The target is a DUF982 domain-containing protein from Ciceribacter.

Target sequence: MEDHMNELHITWCKPVIIRLPSGLTRRFDGPYEAKDFLENEWPLRRGRHRDNASRQCEAALKRIGSAEIAREAFIAAAIEADCYDTGEIAAAA

Starting nanobody, numbered sequentially: QVQLVESGGGLVQPGGSLRLSCAASGFTLSSFILSWVRQAPGEGFEWVSSILRSGITLDGDSAKGRFTTSRDDAKNTLYLQMSNLQPEDTGVYYCATGPVRRSVTTLGSWGQGTQVTVSS

Predicted complex (target, then binder):
Amino acid sequence: MEDHMNELHITWCKPVIIRLPSGLTRRFDGPYEAKDFLENEWPLRRGRHRDNASRQCEAALKRIGSAEIAREAFIAAAIEADCYDTGEIAAAA
Amino acid sequence: QVQLVESGGGLVQPGGSLRLSCAASGFTLSSFILSWVRQAPGEGFEWVSSILRSGITLDGDSAKGRFTTSRDDAKNTLYLQMSNLQPEDTGVYYCATGPVRRSVTTLGSWGQGTQVTVSS
């Protein structure tokens, strides 16, 4: 059971933070939670980057794509939806 | 200490092309999301595009279909290839660290800007 769960549980080196229009923030540690959110709770109905993020997250979960590429794709989707929130943007100064 | 320097602007006729460059010194661009913004005379800042570390680009409405953003992390340089330029594209073009779509107040470095003038 534990070995099976470890194969399915993929984490990113750094989380991605989303700030929703309601003010609520969400933390995503990997492509599983990100894909679920993209498909079920995403604030935009459509988006090129939303669609790519879903594909890249799925590819990472199937281990035929890179988890870090999926992370970048999810960030692009978040910027597209105007909900990307990272202290790193502030810390880049 | 850290600096971004834009170059490549100039005067062009409508329909023309320009390639802008943004060279970084004092730090490396490879860990940053990078953006182009512009300011037309008498207007506020307009987001043009952003590019992620992976090379994924996001384009503002004014850039779609005409501008291509790229980065060369080995040369520590950000590029904006502009084609089919129109008078509405006239303005000062700046590069900056961070995504500026929501706000132009990034905490990263800004360049001094390079003037692009499109006039017949």
């Amino acid at each position: 059971m534990e070995d099976h769960m470890n194969e399915l549980h993929i984490t990113w080196c750094k989380p991605v933070i989303i700030r929703l229009p309601s003010g609520l923030t969400r933390r995503f540690d990997g492509p599983y939670e990100a894909k679920d959110f993209l498909e079920n709770e995403w604030p935009l109905r459509r988006g090129r980057h939303r669609d790519n993020a879903s594909r890249q997250c799925e590819a990472a979960l199937k281990r035929i794509g890179s988890a870090e590429i999926a992370r970048e794709a999810f960030i692009a989707a978040a910027i597209e939806a105007d909900c990307y929130d990272t202290g790193e943007i502030a810390a880049a100064a | 200490q850290v600096q971004l320097v834009e170059s490549g602007g100039g005067l062009v006729q409508p329909g023309g092309s320009l390639r802008l460059s943004c060279a970084a010194s004092g730090f490396t661009l490879s860990s940053f999301i990078l953006s182009w913004v512009r300011q037309a005379p008498g207007e506020g800042f307009e987001w043009v595009s952003s590019i992620l570390r992976s090379g994924i680009t996001l384009d503002g409405d004014s850039a779609k279909g005409r501008f291509t953003t790229s980065r060369d992390d080995a040369k520590n340089t950000l590029y904006l290839q502009m084609s089919n330029l129109q008078p509405e594209d006239t303005g000062v073009y700046y590069c900056a660290t961070g995504p500026v779509r929501r706000s132009v107040t990034t905490l990263g470095s800004w360049g001094q800007g390079t003037q692009v003038t499109v006039s017949s």

Structures and outcomes alike were computed, so every statement about binding is a prediction rather than a measurement.

The first mutant, I56K+L58R+R102K, was predicted to weaken binding greatly and gave no reliable pose. In the starting design, which remained the template, CDR2 residue I56 lay against target E72, L58 against target H49, A76, I79 and E80, and CDR3 residue R102 formed a salt bridge with target D82. Charges replacing the two hydrophobic side chains may have cost more than they gained.

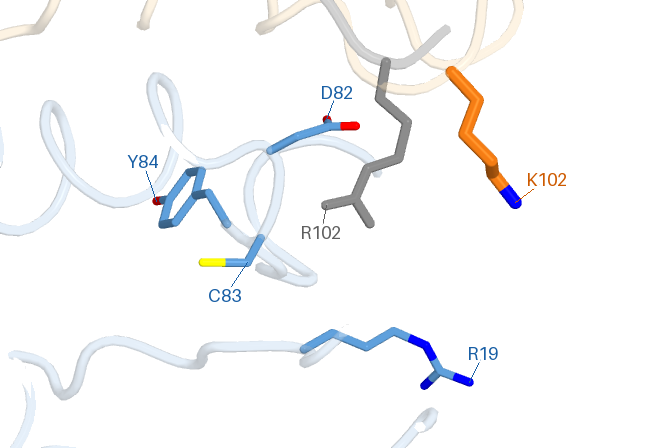
R102K overlaid on the earlier pose near D82 and Y84, with the old side chain gray, the new one orange and target residues blue. Here and below, any dashes link polar atoms that lie close in one sampled model; the text follows the consensus of the predictions, so the two can differ.

With I33F+S54R+T97D, predicted affinity fell steeply, and the model could not settle on a complex. S54 had hydrogen-bonded to target E72, CDR1 residue I33 had only grazed the target, and T97 had made no lasting contact. Placing arginine near a glutamate did not ensure a gain.

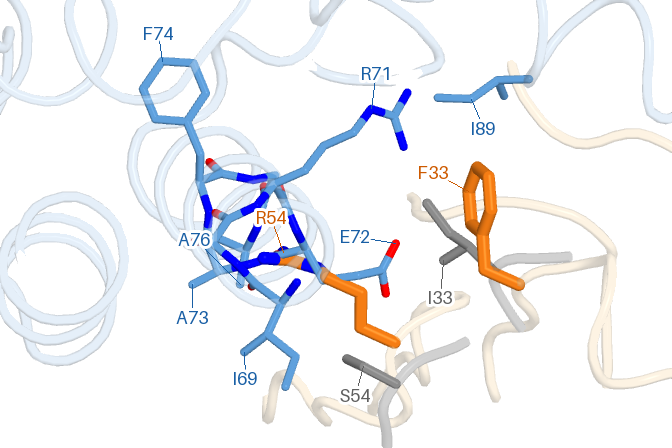
I33F and S54R overlaid on the earlier pose near target E72, I75 and I89.

F32T+R53M+R101P left predicted binding about level and was not kept. M53 lost arginine's salt bridge to target E72 but retained the backbone hydrogen bond. In a shifted pose, P101 met target I79 and Y84, while L58 left target E80. These gains and losses may have cancelled.

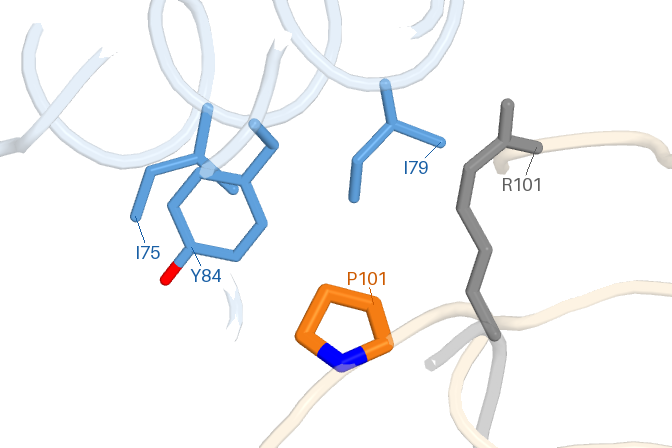
R101P near target I75, I79 and Y84, with the old binder overlaid on the new pose.

F32Y+L52E+G108R was far less likely to bind, by the model, and had no dependable pose. Of the three original residues, only L52 had made substantial contact, resting on target E72, I75 and A76. Glutamate there would put a negative charge beside both an acid and a greasy patch.

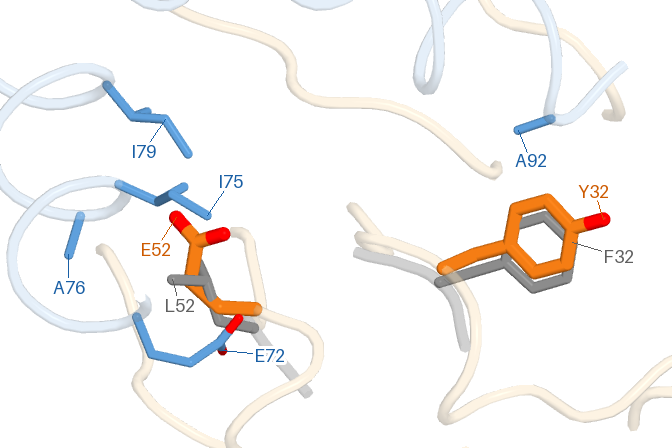
L52E and F32Y overlaid on the earlier pose near target E72, I75 and A76.

The predicted effect of L52F+S54G+G108K was strongly negative, with the placement uncertain. Phenylalanine kept position 52 hydrophobic but may have been too bulky, and glycine removed the S54 hydroxyl beside target E72.

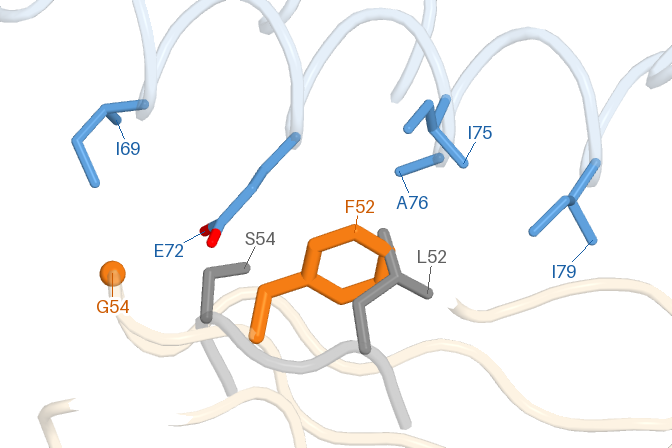
L52F and S54G near target E72, I75 and A76.

R53P+T57V+R102G made little difference to predicted affinity, so the template stayed. P53 leaned on target E72 without arginine's salt bridge, G102 only brushed target D82, and V57, like threonine, skimmed target R48 and H49. Neither salt bridge appeared essential.

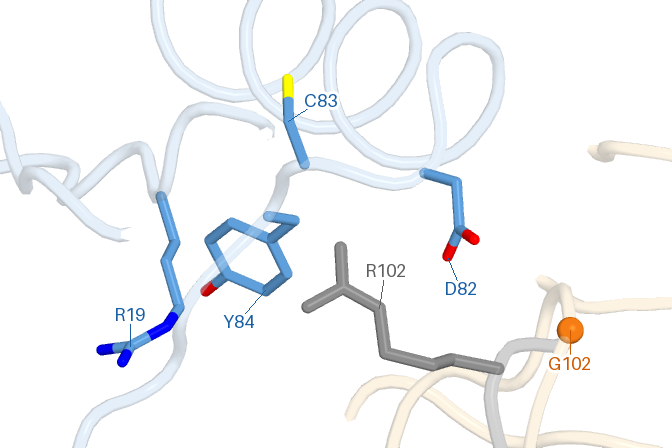
R102G near target D82 and Y84.

I33Y+L52N+P99N was predicted to weaken binding sharply, leaving no trustworthy pose. L52 had covered target I75 and A76, and CDR3 residue P99 had covered target I79 and Y84. Polar amides probably suited these largely nonpolar surfaces poorly, though the larger Y33 could also have interfered.

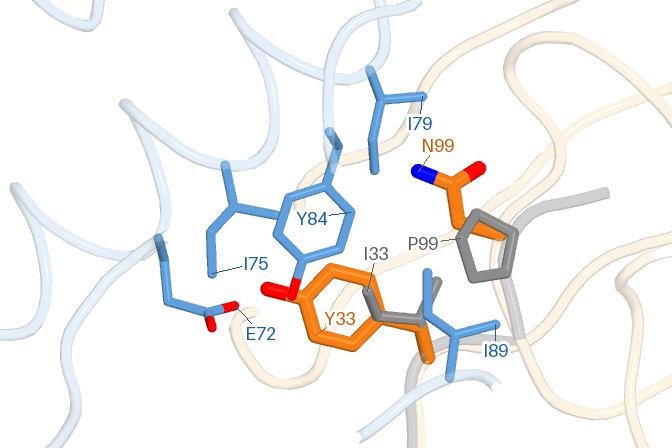
P99N and I33Y overlaid on the earlier pose near target I75, I79 and Y84.

For R53K+L58M+G98D+L107I, predicted affinity dropped heavily and the docking was unresolved. Three mutations were conservative, whereas G98D added bulk and charge where glycine had just reached target I89. The old contacts did not identify the cause.

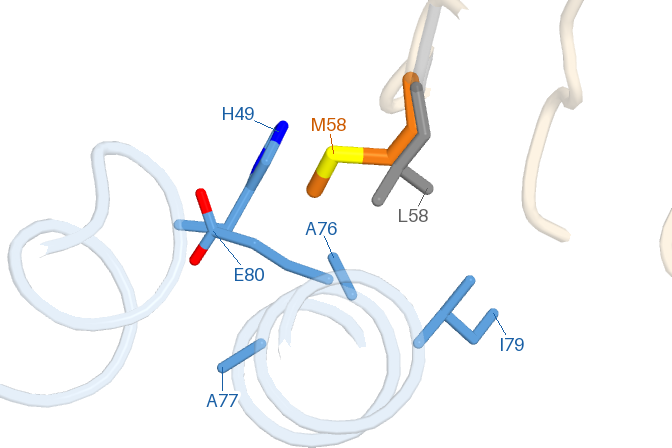
L58M overlaid on the earlier pose near target H49, A76, I79 and E80.

L52K+I56S+R101N+L107W was much less likely to bind, according to the model, which found no convincing arrangement. L52 and I56 had both lain against target E72, while R101 and L107 had been peripheral. Any attraction between lysine and E72 apparently failed to offset the lost hydrophobic packing and other changes.

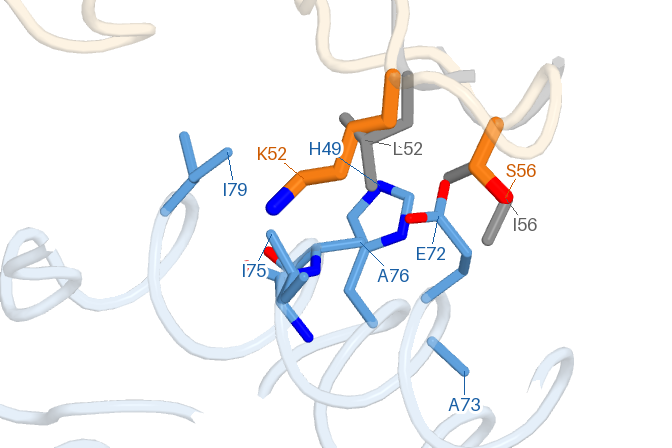
L52K and I56S overlaid on the earlier pose near target E72, I75 and A76.

F32R+L52Y+S54T+G98S had a large negative predicted effect and no secure pose. Tyrosine may have crowded the place where leucine met target I75 and A76. Every mutant replacing L52 so far had fared badly, although each also carried other mutations.

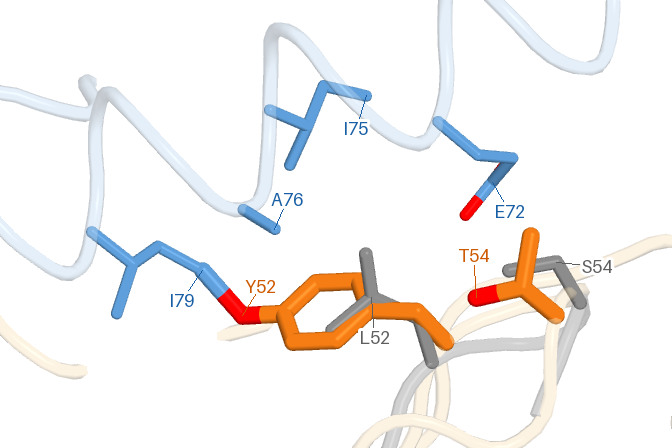
L52Y and S54T near target E72, I75 and A76.

S54L+I56T+R101K was predicted to strengthen binding greatly and became the template. L54 gave up serine's side-chain hydrogen bond to target E72 but kept the backbone one and reached target I69. T56 added side-chain and backbone hydrogen bonds to E72, and the G55 backbone joined in, while K101 stayed peripheral. CDR2 now cradled the glutamate and covered more nonpolar surface, a plausible source of the gain.

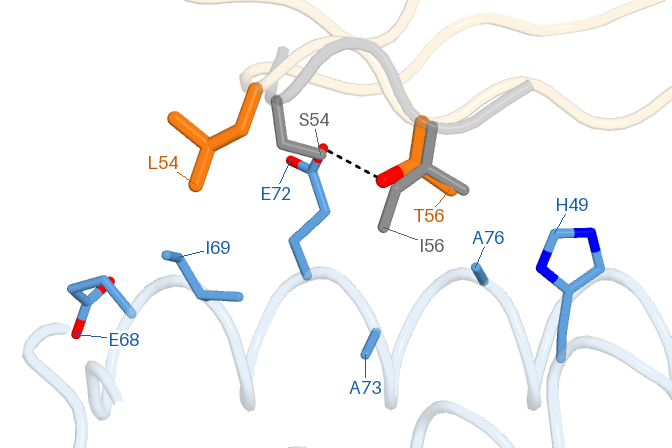
I56T and S54L near target I69, E72 and A73.

With R53P+T57V+P99L+V104L, predicted affinity increased, and this mutant became the template. P53 surrendered a salt bridge that R53 had been making with target E68, along with a backbone hydrogen bond to target E72. L99 kept target I79 but lost Y84, V57 stayed marginal, and L104 made no lasting contact. The pose shifted and K101 gained a salt bridge with target D82, so the benefit may have come from repositioning.

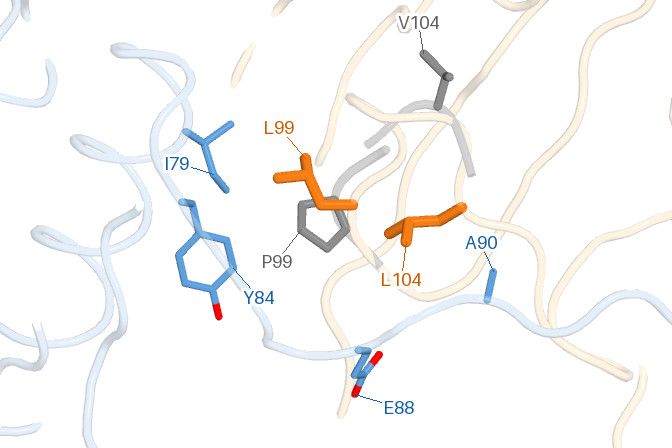
P99L and V104L near target I79, Y84 and A90.

F32Y+V100G+T106G was more likely to bind, by the model, and all three mutations were carried forward. Positions 32 and 100 had no stable target contact before or after, and position 106 traded a light touch on target A90 for similar ones on T86 and I89. These contacts did not explain the gain, though the glycines may have let CDR3 settle more easily.

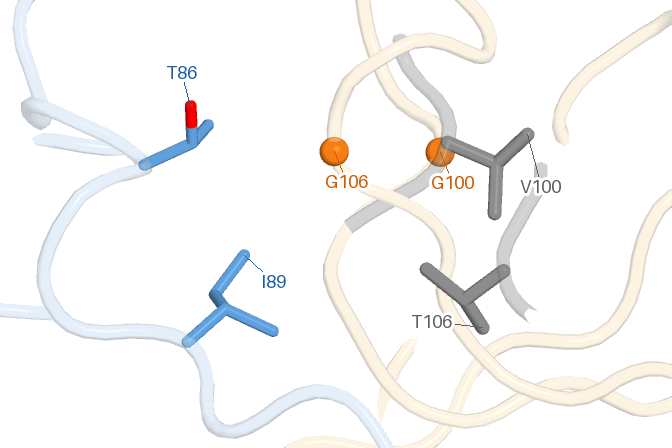
T106G and V100G near target T86 and I89, with the old binder overlaid on the new pose.

L34M+S103D+T105S had an essentially neutral predicted effect and was set aside. None of these positions engaged the target consistently with either side chain.

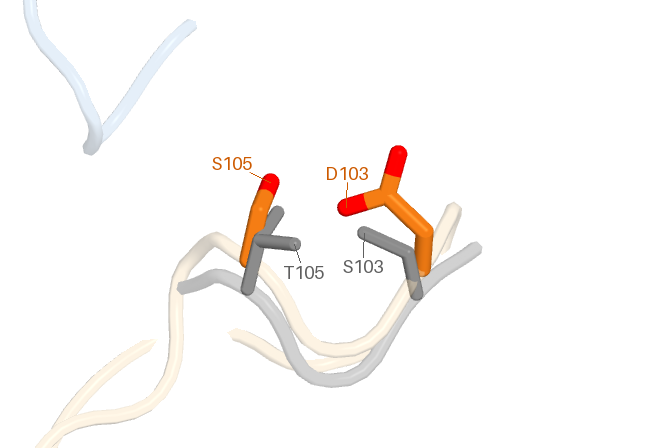
T105S and S103D, with no target residue close enough to be drawn.

L58W+L99F+G106W was predicted to weaken binding substantially, and the template stood. W58 still met target H49, A76 and I79, and F99 still met I79. W106 gained packing against target D85 and T86, as did I33 against target Y84. However, K101 lost its salt bridge to target D82 and its hydrogen bond to the target I79 backbone. The large rings may have displaced CDR3 from those polar partners.

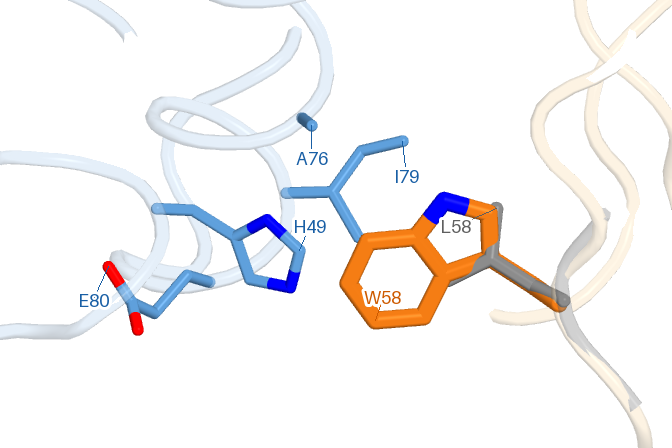
L58W near target H49, A76 and I79, with the old binder overlaid on the new pose.

With L52I+P53F+L58T+G106P, predicted affinity decreased, and the mutations were dropped. I52 kept leucine's partners and added target I79, F53 reached target I75, and T58 retained its neighbours. The pose shifted, P106 made no lasting contact, and R102 stopped packing against target D82. Broader contact did not mean better fit, perhaps because the β-branched residues at 52 and 58 matched the helix less well than leucine.

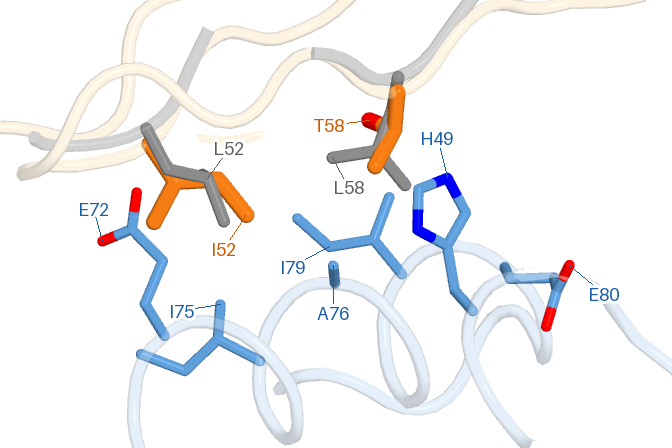
L52I and L58T near target H49, I75, A76 and I79.

The predicted effect of T56I+S103D+T105S was positive, making it the template. Restored I56 lost threonine's side-chain hydrogen bond to target E72 but kept the backbone bond and added packing on target A73. V57 gained a backbone hydrogen bond to target H49, L54 reached target E68 and I33 reached target A93, while R102 lost its packing against target D82. D103 stayed clear of the target and S105 only grazed target T86. Since S103D+T105S had been neutral alongside L34M, T56I was the likeliest contributor.

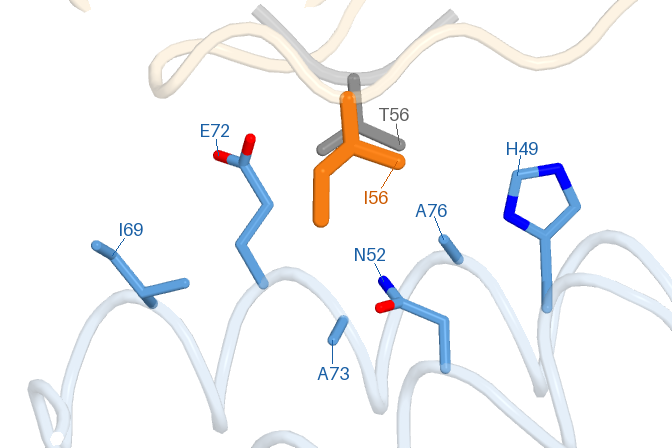
T56I near target H49, E72 and A73.

This mutant was the best overall, with a confidently modelled interface and far stronger predicted binding than the start.

Final sequence: QVQLVESGGGLVQPGGSLRLSCAASGFTLSSYILSWVRQAPGEGFEWVSSILPLGIVLDGDSAKGRFTTSRDDAKNTLYLQMSNLQPEDTGVYYCATGLGKRDLSGLGSWGQGTQVTVSS

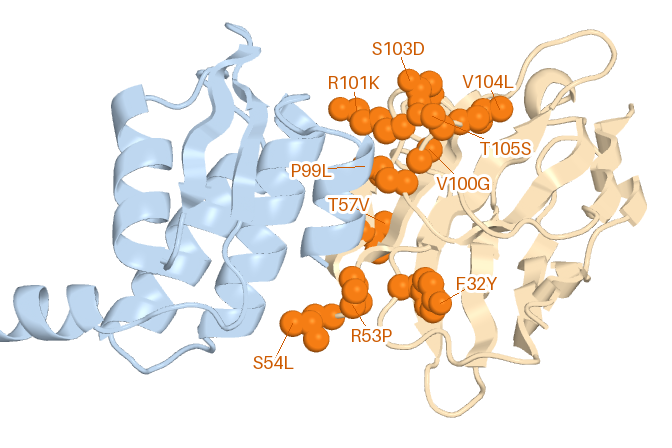
The final complex, with the target pale blue, the binder pale orange and side chains that differ from the start as orange spheres.

The predictions favored a hydrophobic CDR2 laid along the target helix from E68 to E80. Medium-sized aliphatic side chains suited it: L52 on target E72 and A76, L54 on target E68, I69 and E72, I56 on target E72 and A73, and L58 on target H49, A76, I79 and E80. Target E72 was held by backbone hydrogen bonds from binder residues 54 to 56, with no need for arginine at 53.

In CDR3, the predictions favored a nonpolar residue at 99 against target I79 and Y84, lysine at 101 paired with target D82, and glycines at 100 and 106. R102 hydrogen-bonded to the target backbone at D82 and Y84, though it had seemed dispensable earlier. They disfavored mutants that replaced L52 or L58, put charge at 52, 54, 56 or 58, or loaded the interface with large aromatic rings. Because mutations always came in groups, these preferences for individual positions remained inferences.